Interviewer: We have a target, a STAS/SEC14 domain-containing protein from Pseudomonadota, and a minibinder of 86 residues.
Target sequence: MISITKPAPNRIDMEFKGESIDEETMRSAIEQLIELAKDIEHGRLLYRLHHFPWPSLAAVGVKLGHLPELFKMLGRFDRCAVLSDESWLRTASDIEGALIPGLEIKGFRLDEAAEAETWLASED
Starting design: GAKKLKKKVRKAGKKIHKLIIKEIKKQKKENDDGNEEKNEIYDELIDLHNKIDEVFNELLDADDNLTEKEIIEIYLIYLLLNGFPF

Computed backbone of the complex, before any changes:
């Protein structure tokens, strides 16, 4: 199960509590995220991951069908905080963000929400 | 320029792929209770992520004259297909 909310005009919060994500859930999440983010510029994303959302082959296919929209959506955000107690996921998040122009990605533990909020609010 | 970026992107992709495969194998081992259906799911995940990595490297190698923009686009596709950030 994935939840997506927009608690502020330039802020999206996401949370995943399942262990995998199927085709229908992926499609619903992508469509909801694109709609909620459509007017965001210089956005901030906070993503709580209790487990990594391992996709099915069909879920990957949904992403392929939405690539132009997903590229536009990613361009609306300056910073993404990934909160997870899985160290590999925090490490992967840091590696991802190092090379993407205009988007920083940083991993935090689930109990480091205050630190993540401070980092999301900072400009430099 | 572009040659240096391609090298960095390839290195980052290799690190991410290694982290992903190591974690799937760890979870497979931790959840090994003889359930053949569950083990097939983990094996399918390994195959999927290996294929995504293979296509990623093939795209990077397909053209020696990729621009920086094209290299970043290939990298973003790679990350999105592996499930990052969502």
């Amino acid at each position: 199960m994935i939840s997506i909310t927009k608690p502020a005009p330039n802020r999206i919060d996401m949370e995943f509590k399942g262990e995998s994500i199927d085709e229908e859930t992926m499609r619903s999440a992508i469509e909801q995220l694109i709609e909620l983010a459509k007017d965001i510029e210089h956005g901030r994303l906070l993503y709580r991951l209790h487990h990594f959302p391992w996709p099915s082959l069909a879920a990957v296919g949904v992403k392929l069908g939405h690539l132009p929209e997903l590229f536009k959506m990613l361009g609306r955000f300056d910073r993404c905080a990934v909160l997870s107690d899985e160290s590999w996921l925090r490490t992967a998040s840091d590696i991802e963000g190092a090379l993407i122009p205009g988007l920083e990605i940083k991993g935090f533990r689930l109990d480091e929400a205050a630190e993540a909020e401070t980092w999301l609010a900072s400009e430099d | 320029g572009a040659k240096k970026l391609k090298k960095k992107v390839r290195k980052a992709g290799k690190k991410i792929h290694k982290l992903i495969i190591k974690e799937i194998k760890k979870q497979k081992k931790e959840n090994d209770d003889g359930n053949e259906e569950k083990n097939e799911i983990y094996d399918e995940l390994i195959d999927l992520h290996n294929k995504i990595d293979e296509v990623f490297n093939e795209l990077l190698d397909a053209d020696d004259n990729l621009t920086e923009k094209e290299i970043i686009e290939i990298y973003l596709i790679y990350l999105l297909l592996n499930g990052f950030p969502f």
Where does the binder sit?

Designer: Three binder helices and a short C-terminal tail cover a mostly greasy surface. Helix 1 runs along the target's Trp88, Thr91, Ala92, Ile95 and Leu99, and also reaches Trp54. Helix 2 meets Trp54 and Val60. Helix 3 lies against Leu67, Phe71, Leu74 and Ile100, and the tail tucks in near Phe52, Leu33 and Tyr47. All of this, structures and effects on binding alike, comes from a structure prediction model; no assay has measured any of it.

Interviewer: The first mutant carries I16N in helix 1 and F84L in the tail. What do the old residues do?

Designer: Ile16 rests on the target's Ile95, while Phe84 touches Phe52, Ala92 and Glu96. The pair is predicted to be deleterious, so the template stays. Asn16 makes only slight contact with Ala92 and Glu96. Leu84 still reaches Phe52 and Glu96 and adds Leu89 and Ser93. A likely reason is the polar Asn in a greasy spot, though the two mutations aren't separated.

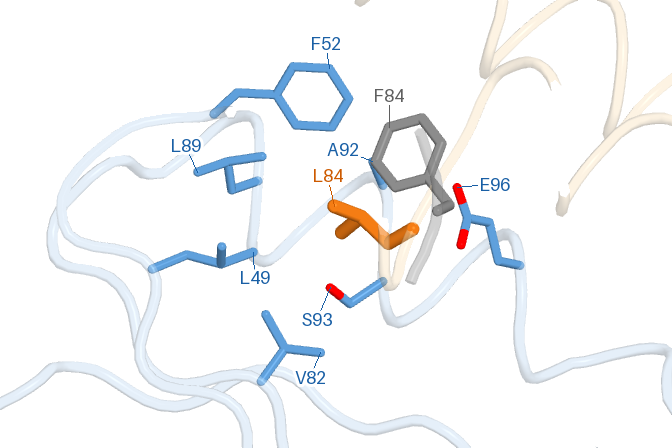
Close-up of F84L, old side chain in gray, new one in orange and target residues in blue, including Phe52, Leu89, Ser93 and Glu96. Here and below, any dashes link polar atoms that lie close in one sampled model; a bond that most other predictions lack is treated as absent in the text.

Interviewer: Next, E23D in helix 1 with I72W in helix 3?

Designer: Glu23 lies against Trp88, with its negative charge near that of the target's Glu86. Ile72 covers Pro101. Together the changes are predicted to destabilize the complex strongly, and the template is kept. Asp23 stays near Glu86 and gains a hydrogen bond to Trp88; Trp72 touches Ile100 as well as Pro101. Elsewhere, Gln27 loses its hydrogen bond to Trp54. The new contacts look favorable, so they don't explain the size of the drop.

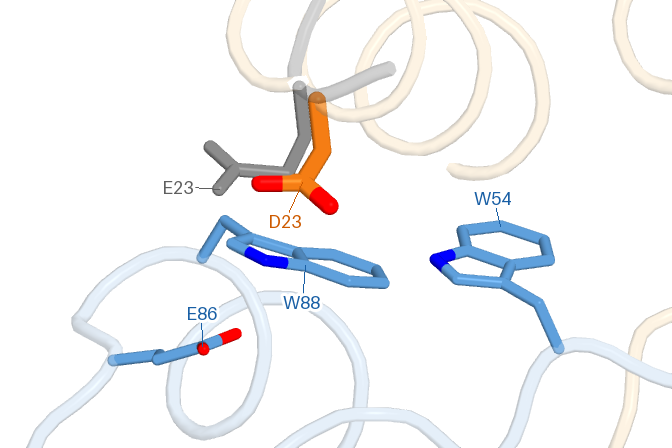
Close-up of E23D with the target's Trp54, Glu86 and Trp88.

Interviewer: What about E73D in helix 3 plus F84I in the tail?

Designer: Glu73 only grazes Phe71, and Phe84 has the contacts described before. The predicted effect is positive: both mutations enter the template. Asp73 now sits against Phe71. Ile84 keeps Phe52, Ala92 and Glu96 and adds Trp88 and Leu89. I'd infer that a compact greasy side chain suits this pocket, but the gain belongs to the pair.

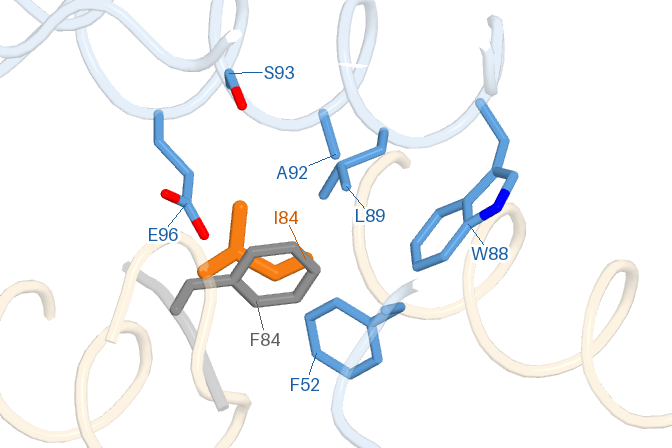
Close-up of F84I with the target's Phe52, Trp88, Leu89, Ala92, Ser93 and Glu96.

Interviewer: On that template, I77W and L80Y both enlarge helix 3 side chains. What are they replacing?

Designer: Ile77 has a light touch on Leu67. Leu80 fits among Leu67, Leu70 and Leu74, and its backbone hydrogen-bonds to Lys63. Predicted affinity is lower, so neither is kept. Trp77 presses more firmly on Leu67, and Tyr80 adds Lys63, Phe71 and a side-chain hydrogen bond to the backbone of Leu70. More contact doesn't help here; perhaps the bulk costs fit, since the tail loses its contacts with Cys80 and Met73.

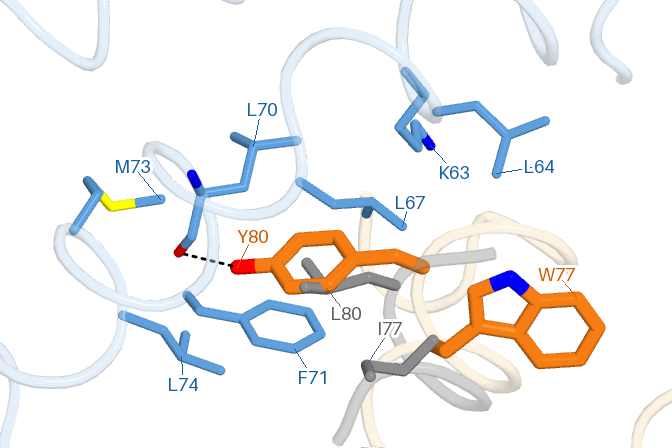
Close-up of I77W and L80Y with the target's Lys63, Leu67, Leu70, Phe71 and Leu74.

Interviewer: Then E23I comes with P85Q, in the tail.

Designer: Glu23 is still beside Trp88 and Glu86, and Pro85 nestles against Tyr47, Cys80 and Val82. This mutant is expected to reduce affinity severely, and the template doesn't change. The model can't place the binder reliably, so there are no new contacts to read. Gln85 puts a polar group among mostly greasy neighbors, which may contribute, but E23I is an equal suspect.

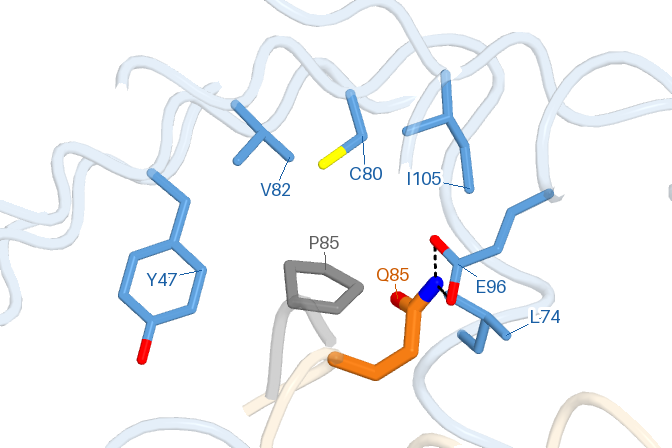
Close-up of P85Q with the target's Tyr47, Cys80 and Val82.

Interviewer: L48M in helix 2 and N82Y at the end of helix 3?

Designer: Leu48 sits on Val60; Asn82 hardly meets Phe52. The combination is predicted to be deleterious and is dropped. Met48 holds Val60 and picks up Leu57, while Tyr82 does no more with Phe52 than Asn did. The contacts don't account for the loss.

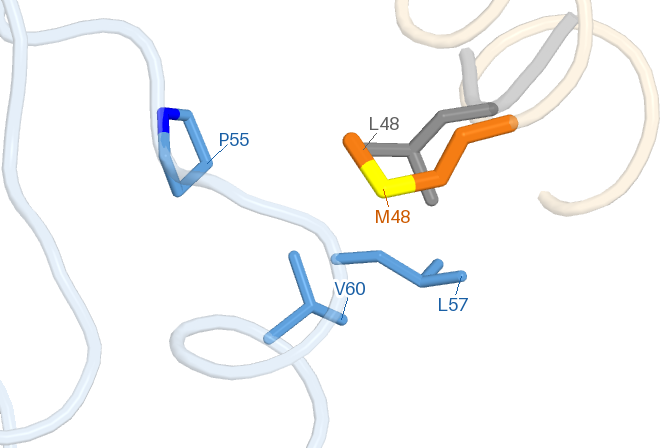
Close-up of L48M with the target's Pro55, Leu57 and Val60.

Interviewer: Now E23I again, this time with L45W in helix 2.

Designer: Leu45 leans on Trp54, and Glu23 is as before. The complex is predicted to be greatly destabilized, so the template stands. Trp45 keeps Trp54 and gains a side-chain hydrogen bond to the backbone of Pro55, and Ile23 still touches Trp88. With the visible contacts largely intact, the contacts leave the result unexplained.

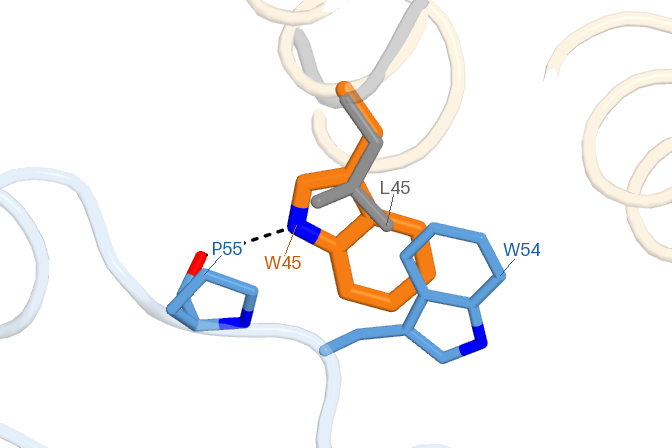
Close-up of L45W with the target's Trp54 and Pro55.

Interviewer: And the gentler L45I, paired with I77V?

Designer: Leu45 is against Trp54, and Ile77 makes its faint contact with Leu67. The predicted effect is negative, and neither change is carried forward. Ile45 still meets Trp54, and Val77 touches Phe71 instead. Such small shifts in contact give no clear reason.

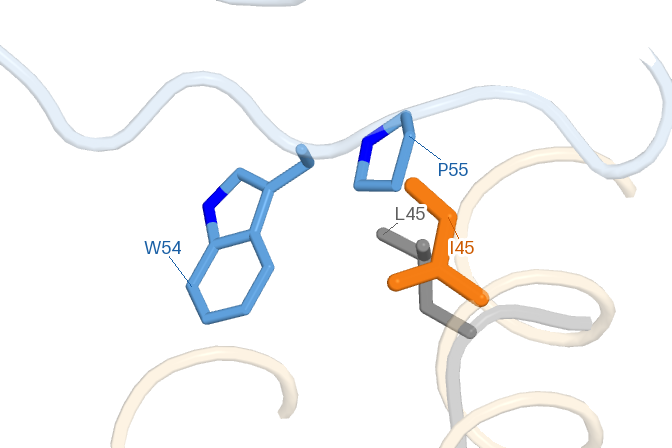
Close-up of L45I with the target's Trp54 and Pro55.

Interviewer: I16F in helix 1 and Y75H in helix 3?

Designer: Ile16 packs against Ile95, and Tyr75 covers Leu99 and Ile100. Predicted affinity is much lower, so the template remains. Phe16 shifts to Glu96, and His75 retains only Leu99. The tail also loosens, losing Ala92, Tyr47 and Val82. A smaller, more polar ring at 75 probably covers less greasy surface, though Phe16 may share the blame.

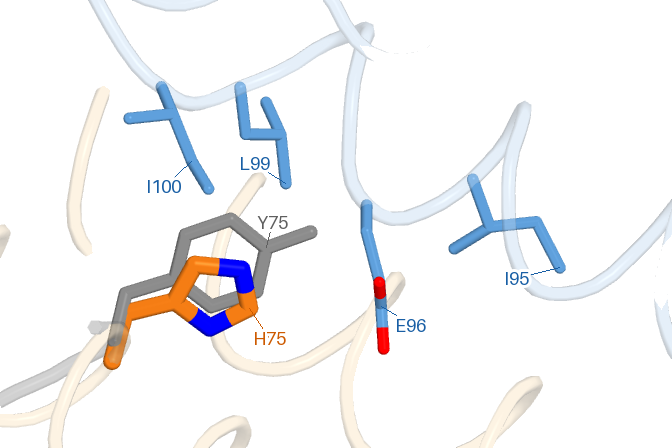
Close-up of Y75H with the target's Ile95, Glu96, Leu99 and Ile100.

Interviewer: Position 45 returns as L45N, with L79I in helix 3.

Designer: Leu45 touches Trp54, and Leu79 touches Glu96. This mutant is expected to enhance affinity, and both mutations join the template. Asn45 stays on Trp54 and adds a side-chain hydrogen bond to the backbone of Pro55; Ile79 adds Ile100. Lys38 also forms a salt bridge with the target's Glu19. A polar side chain that can satisfy the Pro55 backbone is a plausible benefit, but Ile79 could matter just as much.

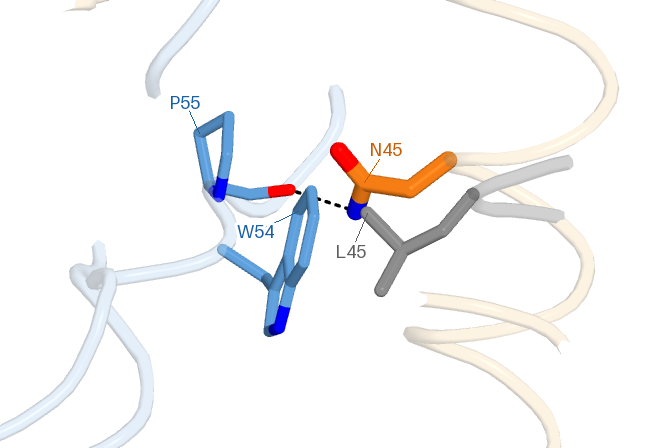
Close-up of L45N with the target's Trp54 and Pro55.

Interviewer: From this newer template, E23L and I84R?

Designer: Glu23 keeps its place by Trp88 and Glu86. Ile84 is surrounded by Phe52, Trp88, Leu89, Ser93 and Glu96. The pair is predicted to be highly deleterious, and the template is unchanged. No trustworthy binding pose comes back. Arg84 would bring a long, charged chain to a largely greasy pocket, a likely problem, though E23L is not cleared.

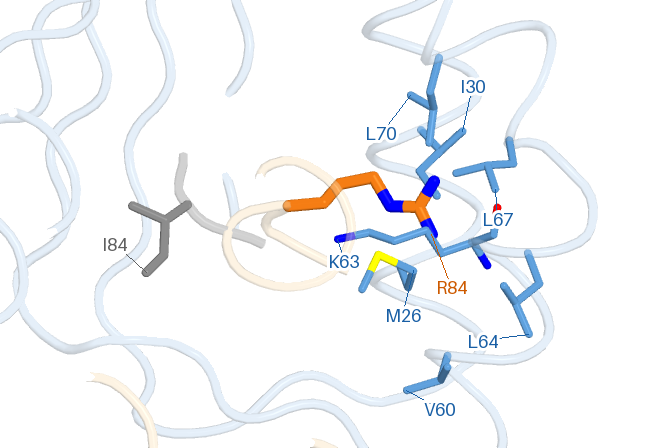
Close-up of I84R, laid onto the earlier design's pose, with target residues including Val60, Lys63, Leu64 and Leu67.

Interviewer: L48M comes back with Y75D.

Designer: Leu48 rests on Val60. Tyr75 covers Leu99 and Ile100, and now its side chain also hydrogen-bonds to the backbone of Ile95. The mutant is predicted to destabilize the complex, so it is set aside. Met48 still touches Val60, but Asp75 only skims Leu99 and Ile100 and has no hydrogen bond. A small charged group is a poor substitute for an aromatic ring there, I'd infer.

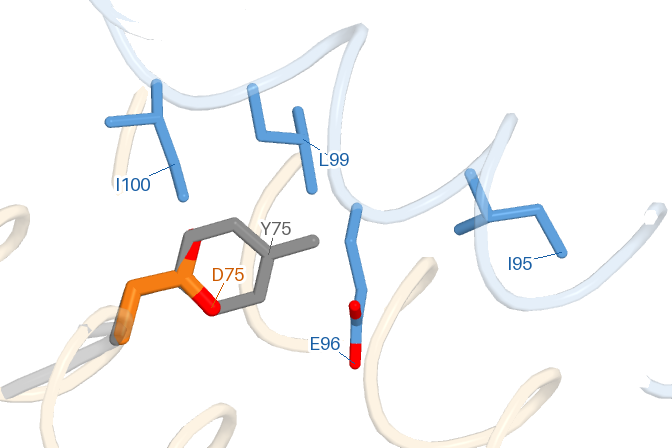
Close-up of Y75D with the target's Ile95, Glu96, Leu99 and Ile100.

Interviewer: I16M with E23L, both in helix 1?

Designer: Ile16 contacts Ile95 and Glu96; Glu23 contacts Trp88 near Glu86. The predicted effect is strongly negative, and the template holds. Again the model offers no dependable pose, so neither new residue has contacts to interpret, and the cause stays open.

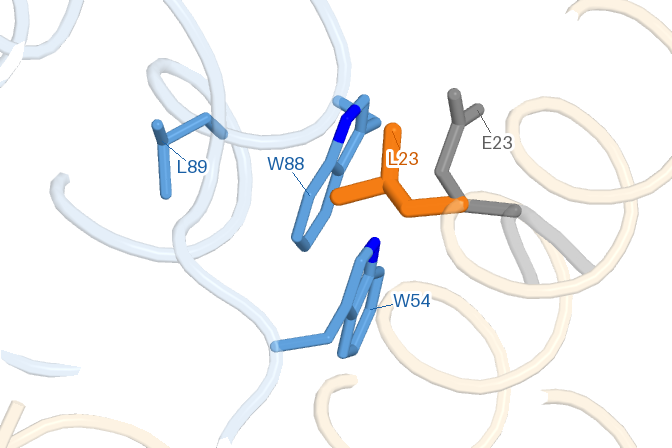
Close-up of E23L, laid onto the earlier design's pose, with the target's Trp54, Trp88 and Leu89.

Interviewer: A12M adds bulk to helix 1 while L48A removes it from helix 2. How does that balance?

Designer: Ala12 just brushes Ile95 and Leu99, and Leu48 holds Val60. Predicted affinity is lower, so the template is retained. Met12 does settle onto Ile95 and Leu99, but Ala48 has no lasting contact with the target, and Lys15 lets go of Ile95. The lost greasy contact at Val60 may outweigh the gain.

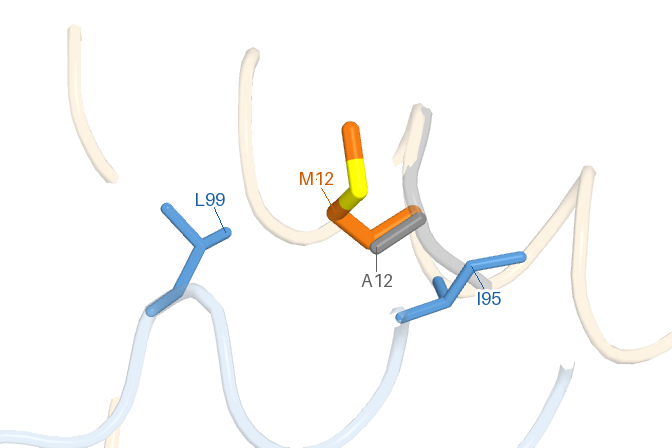
Close-up of A12M with the target's Ile95 and Leu99.

Interviewer: E23F and D73L?

Designer: Glu23 is beside Trp88 and Glu86, and Asp73 is against Phe71. The outcome is predicted to be deleterious by a wide margin; the template stays. Phe23 touches Trp54, Glu86 and Trp88, and Leu73 still meets Phe71, but Gln27 loses its hydrogen bond to Trp54. That loss may contribute, yet it hardly seems enough alone.

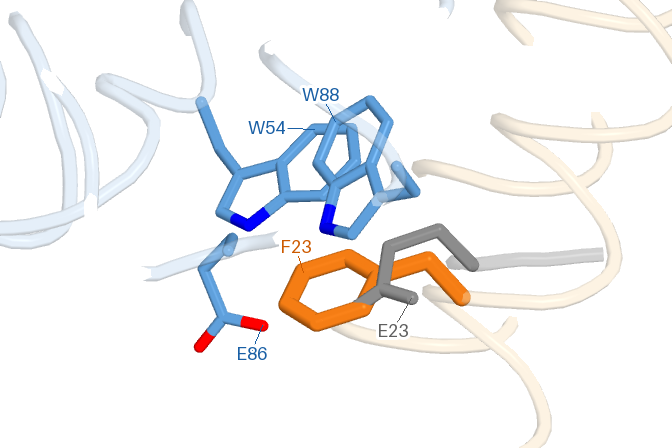
Close-up of E23F with the target's Trp54, Glu86 and Trp88.

Interviewer: K38L in helix 2, with Y75F in helix 3?

Designer: Lys38 has its salt bridge with Glu19, and Tyr75 has Leu99, Ile100 and the bond to the Ile95 backbone. The change is predicted to be about neutral, so the template isn't replaced. Leu38 is barely in contact with Glu19 and Ser20. Phe75 keeps Leu99 and Ile100 and adds Glu96. The retained aromatic ring may compensate for the lost polar contacts.

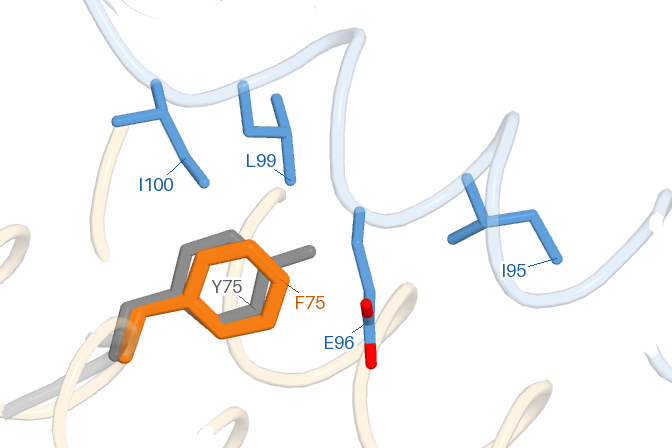
Close-up of Y75F with the target's Ile95, Glu96, Leu99 and Ile100.

Interviewer: And L19V with E23D?

Designer: Leu19 touches Thr91 and Ala92, one stretch of helix away from Glu23 at Trp88. The pair is predicted to reduce affinity sharply and isn't adopted. Val19 moves to Trp88, losing Thr91 and Ala92. Asp23 again hydrogen-bonds to Trp88, and Gln27 again loses Trp54. The shorter side chains may fill the site less well.

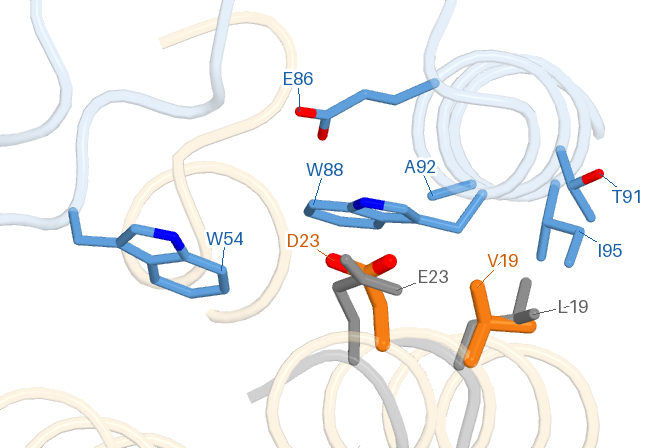
Close-up of L19V and E23D with the target's Trp54, Glu86, Trp88, Thr91 and Ala92.

Interviewer: So which design comes out best?

Designer: The template carrying E73D, F84I, L45N and L79I. Its predicted affinity is far higher than the starting design's, and its modelled interface is confident.
Final design: GAKKLKKKVRKAGKKIHKLIIKEIKKQKKENDDGNEEKNEIYDENIDLHNKIDEVFNELLDADDNLTEKEIIDIYLIYILLNGIPF

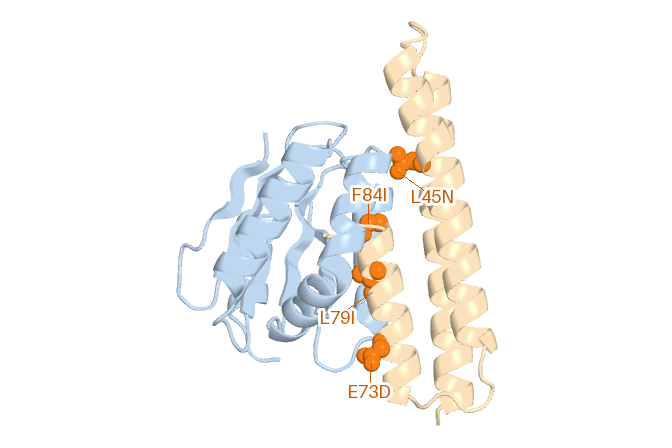
The whole final complex, target in pale blue and binder in pale orange, with the side chains that differ from the start shown as orange spheres.

Interviewer: What does this target want from a binder?

Designer: The predictions favor greasy side chains over most of the site, chosen for fit rather than size. At 84, Ile does well among Phe52, Trp88 and Leu89; the mutants with Leu or Arg there fall. At 16, Ile by Ile95 outlasts Asn, Phe and Met, and at 48, Leu on Val60 outlasts Met and Ala. Keep Leu80 and Ile77 too, as the larger pair fails. Position 75 wants an aromatic ring over Leu99 and Ile100: Tyr and Phe look equivalent, while the His and Asp mutants lose.

Polar groups pay in particular places. Asn45, beside Trp54 and the Pro55 backbone, belongs to a successful pair, as does Ile79. Keep Glu23: every mutant that changes it, even to Asp, drops sharply, although its closeness to Glu86 would suggest otherwise and the contacts don't say why. Avoid polar or charged residues in the tail pocket, and be wary of Gln at 85. Nearly all of these mutations were tested in pairs, so treat each single-position lesson as a lead, not a proof.